The target was a Dabb family protein from Gemmatimonadota, and the sequence used may be just one domain of it. The site was a mostly helical surface, with a neighbouring loop and strand at its edge. The binder was a nanobody (VHH) of 122 residues, numbered sequentially along the chain rather than by an antibody scheme. All structures and outcomes here were computed, and none was measured in the lab.

Target sequence: MIHHVVCFRFKPGTTPEAIAQAAQAVLGMPREIPYIRGIAFGPNLAPNAAEWSHVLLVRLDDMDAVNRYAADPAHVRVVTEVLGPIREARLAVDLEVHA

Starting nanobody: QVQLVESGGGLVQPGGSLRLSCAASGFISRILSMGWYRQAPGKQRELVARFYSDGGTKYADSVKGRFTISGDNAKNTVYLQMNSLKPEDTAVYYCNAVGLLRGRVAEAYDYWGQGTQVTVSS

In silico complex, binder last:
């Protein structure tokens, strides 16, 4: 199991409405990408978050699934149409889950 | 390394036309999408038009019916035909590509051109 984690910093002036639209778009991806095992998006509540204000978590079976997800048209549309216009920076972490 | 080469910008009168082109070169194993964004002074960069490898397209409402995006995946090239140009279309136009980099795993990368100025003035 891989936890694909993406932290976001949004451009100055990004409205709460734009962030809500982005949340709706990312949380809708499992309808088009059925091999997503779980998804979460929300504000970073850590006291030391700095400008890393929001986090996306996508659970996928393995790194082959992460690669397929990265290239999936539904994911590419969300990245290019919704996240890209408002995103200042991102940090991605692919965590192998020990269970 | 990936490079985007833009051409076709310039100065044009209102009602005129321009055709932008952008070609991607370098170690991209697969292009997933290419498109055009624009940024006017003091404004945020906005999507103009985007072409997807599955044949889909997306346009900003402000350019629908006037601009047409087309692509040639075999040449890693995208074109933007801009007709009925208006002063509000004045901006720097940036090419963007999203693709998989050869020898890289787990990530589609986005790449940006240097931009080409389009100026629409009487």
């Amino acid at each position: 199991m891989i936890h694909h984690v993406v932290c976001f910093r949004f451009k100055p002036g990004t409205t709460p409405e734009a962030i809500a639209q982005a949340a709706q778009a990312v949380l809708g991806m499992p309808r088009e990408i059925p091999y997503i095992r779980g998804i979460a998006f929300g504000p970073n509540l850590a006291p030391n978050a700095a400008e890393w204000s929001h986090v996306l978590l996508v659970r996928l079976d393995d790194m082959d699934a992460v690669n397929r997800y990265a290239a999936d048209p539904a994911h590419v549309r969300v990245v290019t149409e919704v996240l890209g216009p408002i995103r200042e920076a991102r940090l991605a972490v692919d965590l192998e889950v020990h269970a | 390394q990936v490079q985007l080469v833009e051409s076709g910008g310039g100065l044009v009168q209102p009602g005129g036309s321009l055709r932008l082109s952008c070609a991607a070169s370098g170690f991209i194993s697969r292009i997933l999408s290419m498109g055009w964004y624009r940024q006017a002074p003091g404004k945020q960069r906005e999507l103009v038009a985007r072409f997807y490898s599955d044949g889909g397209t997306k346009y900003a409402d402000s350019v629908k019916g006037r601009f047409t995006i087309s692509g040639d995946n075999a040449k890693n090239t995208v074109y933007l035909q801009m007709n009925s140009l208006k002063p509000e279309d004045t901006a720097v136009y940036y090419c963007n590509a999203v693709g998989l980099l050869r020898g890289r795993v787990a990530e589609a990368y986005d790449y940006w051109g240097q931009g080409t100025q389009v100026t629409v003035s009487s």

In the starting model, the nanobody's CDR2 lay over a target helix. Its Y52 packed against target V76, R77 and E81 and hydrogen-bonded to T80 and E81. Around it, binder R50 rested on target T80, K58 rested on E81, and D54 formed a salt bridge with R77. L32 in CDR1 covered target A71 and V76, and framework Y37 hydrogen-bonded to the backbone of T80. In CDR3, the backbone of A106 hydrogen-bonded to target N67, while E107 and D110 paired with target R90 and R87, respectively. Each variant was built on the best design so far, called the parent, and compared with it.

S29F/L100S was predicted to improve binding. Binder position 29, in CDR1, made no steady target contact as either serine or phenylalanine. In CDR3, L100 had only grazed target A71, and the smaller, polar serine lost that touch. The nanobody shifted on the target, so the gain may have come from loop shape or seating, but the contacts did not explain it. The variant became the parent.

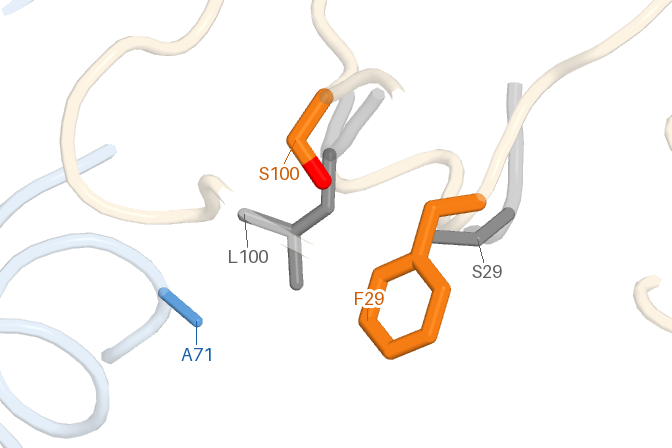
S29F and L100S near target A71, with old side chains in gray, new ones in orange and target residues in blue. Each close-up shows one of several predicted models, with close polar atoms joined by dashes; the text goes by what most predictions agree on, which may be fewer bonds.

With Y52N/V98I, predicted binding was much weaker, and the nanobody could no longer be placed with confidence. Y52 had supplied both a ring against the target helix and hydrogen bonds to T80 and E81, whereas V98 in CDR3 had merely brushed target T80. Asparagine can hydrogen-bond but is far shorter than tyrosine. Losing the ring was the likelier cause, although the two substitutions were not separated.

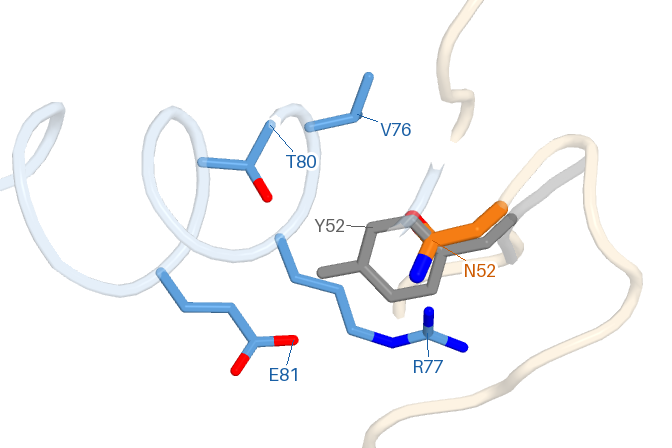
Y52N laid onto the parent's pose, with target V76, R77, T80 and E81.

R50Q/G56E, both in CDR2, was predicted to impair binding severely and gave no reliable pose. R50 had packed on target T80, and glutamine shortened that side chain and removed its charge. G56 had made slight contact with target R77. A glutamate there might have paired with the arginine, but no such benefit appeared, and either substitution could have caused the loss.

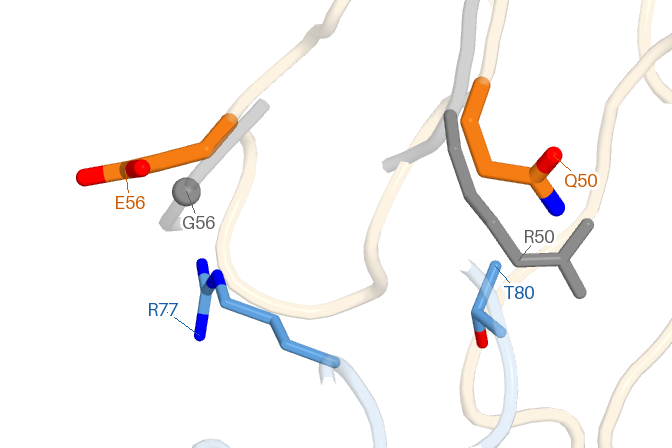
R50Q and G56E with target R77 and T80.

G56N alone made predicted binding far weaker, again leaving the pose uncertain. Since the glycine had scarcely touched target R77, little direct contact was at stake. Glycine takes up minimal room and permits backbone angles that other residues disfavor, so the CDR2 turn may have needed it for space or shape. That reading also fitted the earlier variant with glutamate here.

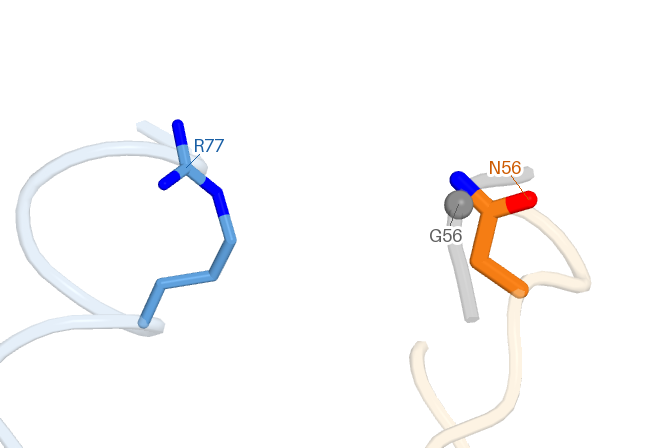
G56N beside target R77.

For K58H/D110W, the prediction was a large drop in binding, with no dependable placement. K58 in CDR2 had lain against target E81, and histidine offered less reach and little positive charge next to that acid. D110 in CDR3 no longer held its original salt bridge to target R87 in this parent, so tryptophan displaced no steady contact, though its bulk could have disturbed the loop.

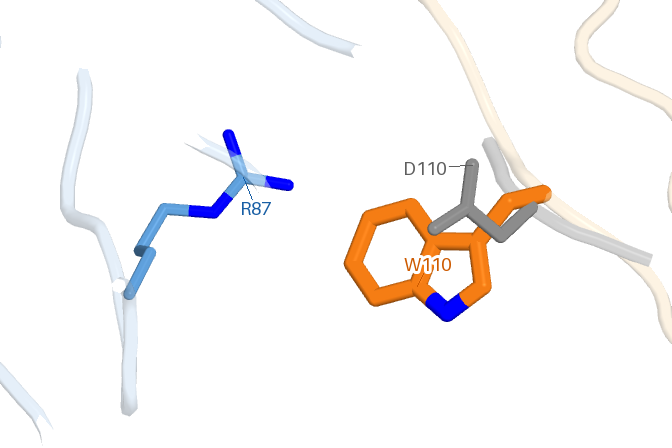
D110W superimposed on the parent's pose, with target R87.

S33H/D54Y was also predicted to weaken binding greatly, and its pose was unresolved. D54 had packed on target P73 as well as forming the salt bridge with R77, which a neutral tyrosine could not keep. S33 in CDR1 had lightly touched target V76, where histidine may have been too large. Lost charge pairing and crowding were both plausible causes.

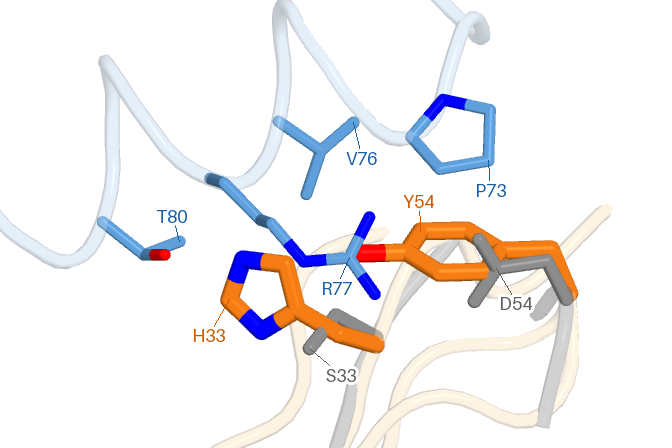
D54Y and S33H laid onto the parent's pose, with target P73, V76, R77 and T80.

Predicted binding was stronger with L32V/Y109F. Valine at binder position 32 packed on target A71 and V76 just as leucine had, so a smaller hydrophobic side chain sufficed for this nonpolar patch. Position 109 in CDR3 lost its hydroxyl and had no steady target contact before or after. With the same partners on both sides of the change, the source of the gain was unclear. Both substitutions were carried forward.

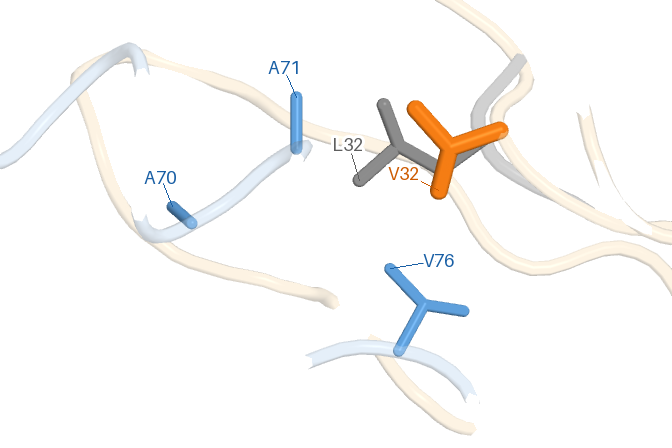
L32V with target A70, A71 and V76.

S53N/D54G sharply reduced predicted binding, and no trustworthy pose remained. S53 in CDR2 had sat at the margin of target A71 and P73, and asparagine added bulk there. Glycine at binder position 54 removed the side chain that met target P73 and R77. As with tyrosine at this position, the salt bridge became impossible, which suggested that the aspartate mattered, though it was never changed alone.

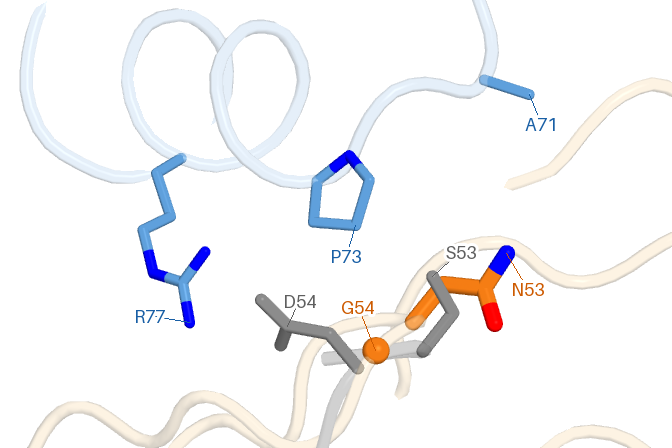
D54G and S53N overlaid on the parent's pose, with target A71, P73 and R77.

R30N/L101I strengthened predicted binding. In CDR1, asparagine kept the faint contact that R30 had made with target A71 while dropping a positive charge. In CDR3, I101 just reached target N67, whereas the leucine had made no steady contact. These small changes at the rim did not clearly account for the improvement. This variant became the new parent.

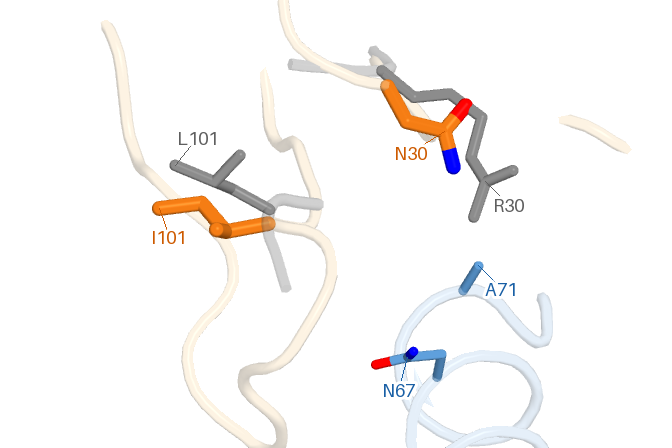
R30N and L101I with target N67 and A71.

The CDR3 pair R102S/D110Q was predicted to bind much more weakly and could not be positioned reliably. R102 had only skimmed target N67, and D110 had no steady target partner, so direct contacts offered little explanation. The two charged residues may have supported the loop's conformation. Alternatively, the acid at binder position 110, also removed by the earlier tryptophan, may have helped at a distance near target R87.

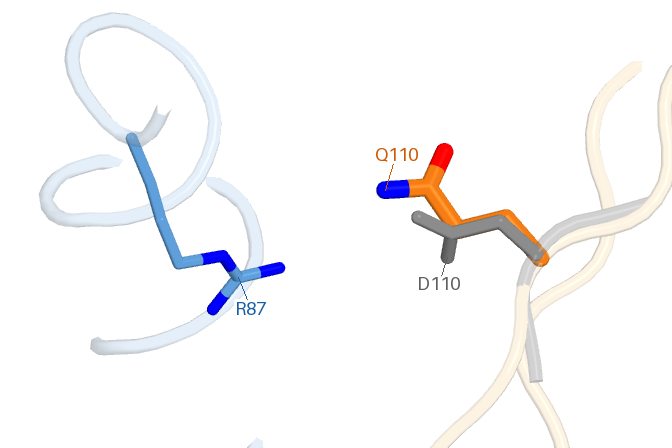
D110Q laid onto the parent's pose, with target R87.

S33G on its own caused a steep fall in predicted binding, with no convincing pose. The serine had made only marginal contact with target V76, and glycine removed its side chain and freed the backbone. Together with the histidine variant, this suggested that the position needed a small side chain, perhaps to hold CDR1 in shape.

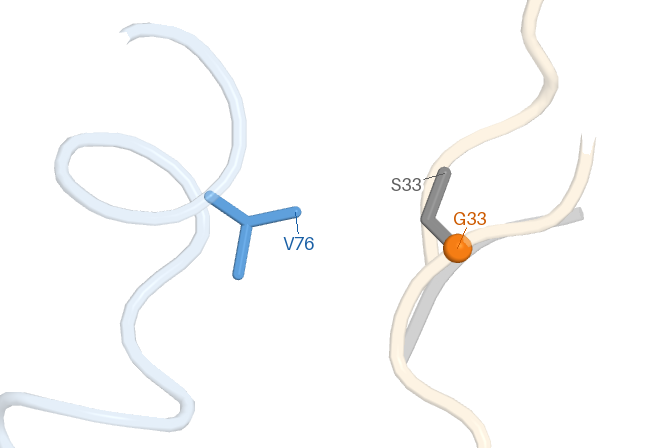
S33G beside target V76.

Predicted binding was far weaker for Y52L/K58L, whose placement was uncertain. Leucine at binder position 52 remained hydrophobic but lacked the flat ring and the hydroxyl that bonded to target T80 and E81. Leucine at position 58 removed the positive charge beside target E81. The pair thus took away polar partners of the same glutamate, and hydrophobic bulk apparently did not compensate.

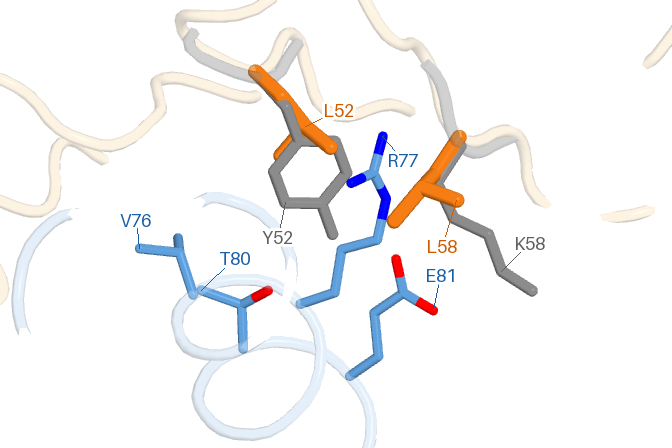
Y52L and K58L superimposed on the parent's pose, with target V76, R77, T80 and E81.

The single substitution Y52E was predicted to impair binding heavily, and it too left no credible pose. Glutamate gave up the ring's packing on target V76, R77 and E81 and put a negative charge near E81. This isolated the importance of position 52. Since neutral asparagine and leucine had fared similarly in their pairs, the missing tyrosine was a better common explanation than charge repulsion.

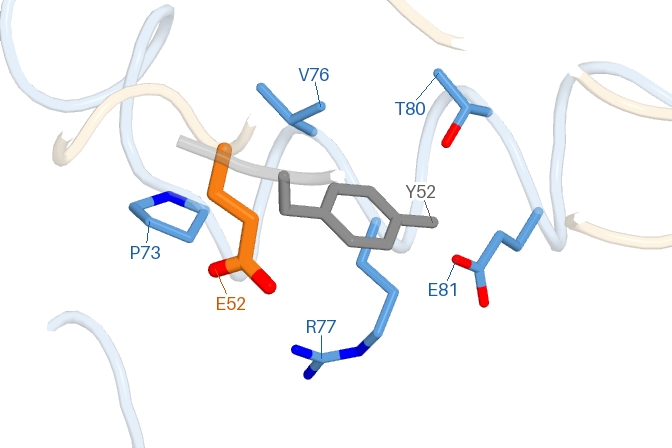
Y52E with target P73, V76, R77, T80 and E81.

G99I led to stronger predicted binding. Neither residue at this CDR3 position touched the target steadily, but the pose moved. Binder V105 gained packing on target A71 and F109 on T80, while V32 lost its packing on target V76 and the backbone of G103 lost a hydrogen bond to N67. The branched isoleucine probably restricted the loop and brought its hydrophobic residues onto the helical surface. It was kept in the parent.

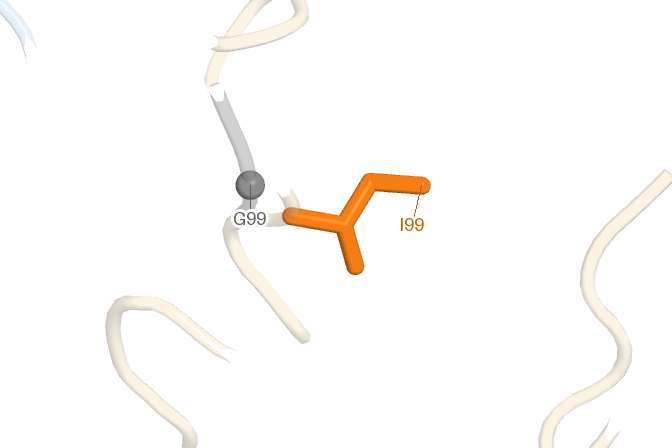
G99I, with no target residue close enough to be drawn.

Y52P/F109D was predicted to weaken binding drastically, and the pose became indeterminate. Proline could not reproduce the tyrosine's reach over target V76 and R77 or its hydrogen bonds to T80 and E81, and it may have distorted CDR2. F109 by now packed on target T80 and G84, an uncharged surface poorly suited to aspartate. Both aromatic side chains went at once, so their shares of the loss were unknown.

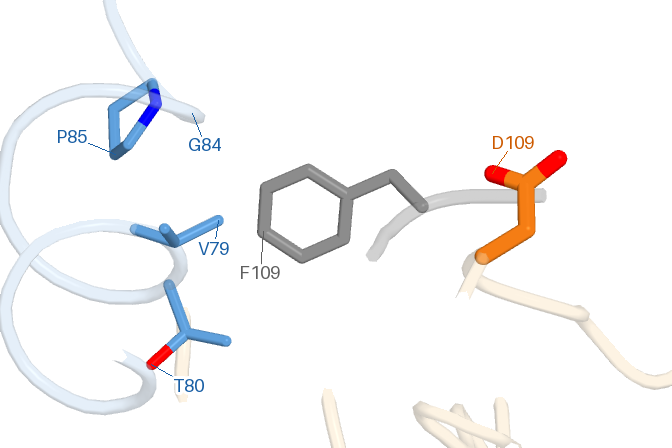
F109D laid onto the parent's pose, with target V79, T80, G84 and P85.

R50G/S53Q gave much weaker predicted binding. Glycine lost the packing of R50 on target T80, and Q53 did not keep the serine's light contact with A71 and P73. The nanobody settled differently, with V32 regaining target V76, S33 hydrogen-bonding to T80 and Y37 bonding to the T80 backbone. In exchange, Y52 lost its hydrogen bond to target T80, F109 its packing on T80, and D54 its packing on P73. The new contacts apparently did not make up for those lost.

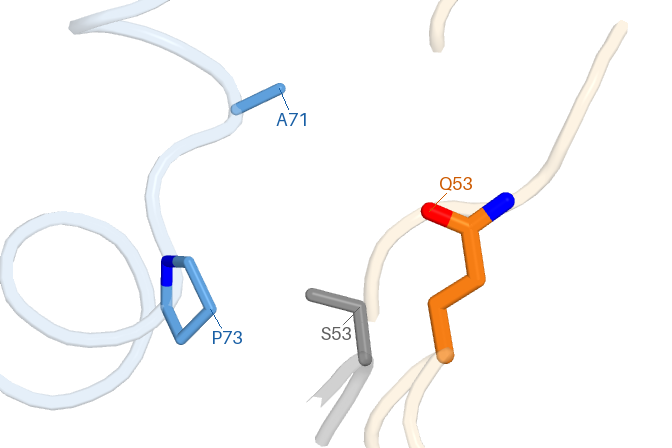
S53Q with target A71 and P73.

The best design was the G99I variant, which carried S29F/R30N/L32V/G99I/L100S/L101I/Y109F relative to the start. Its interface was modelled with confidence, and its predicted binding was far stronger than that of the starting nanobody.

Final nanobody: QVQLVESGGGLVQPGGSLRLSCAASGFIFNIVSMGWYRQAPGKQRELVARFYSDGGTKYADSVKGRFTISGDNAKNTVYLQMNSLKPEDTAVYYCNAVISIRGRVAEAFDYWGQGTQVTVSS

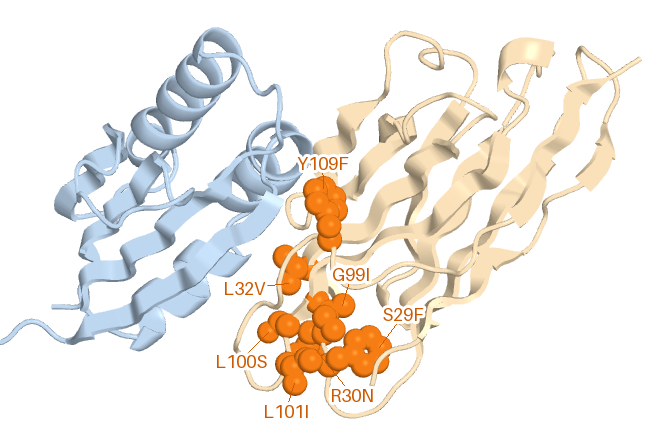
The whole final complex, with the target in pale blue, the binder in pale orange and side chains that differ from the start as orange spheres.

Against this target, the predictions favored an intact CDR2 over the helix bearing target V76, R77, T80 and E81. Its centre was a tyrosine at binder position 52, combining ring packing with hydrogen bonds, with glycine at position 56. They also appeared to favor an aspartate at 54 for target R77 and P73, an arginine at 50 against T80 and a lysine at 58 against E81, though these were only changed in pairs. Hydrophobic side chains completed the modelled interface, with binder V32 on target A71, V105 on A70 and A71, and F109 on T80 and G84, while the acidic E107 paired with target R87 and R90. Predicted gains came from CDR1 and CDR3, most clearly from a branched residue at binder position 99 that seemed to act through loop shape. The changes to avoid were replacing Y52, adding a side chain at G56, removing the one at S33 and, less certainly, enlarging S53 or stripping charges from CDR2 and CDR3, even where a residue hardly touched the target.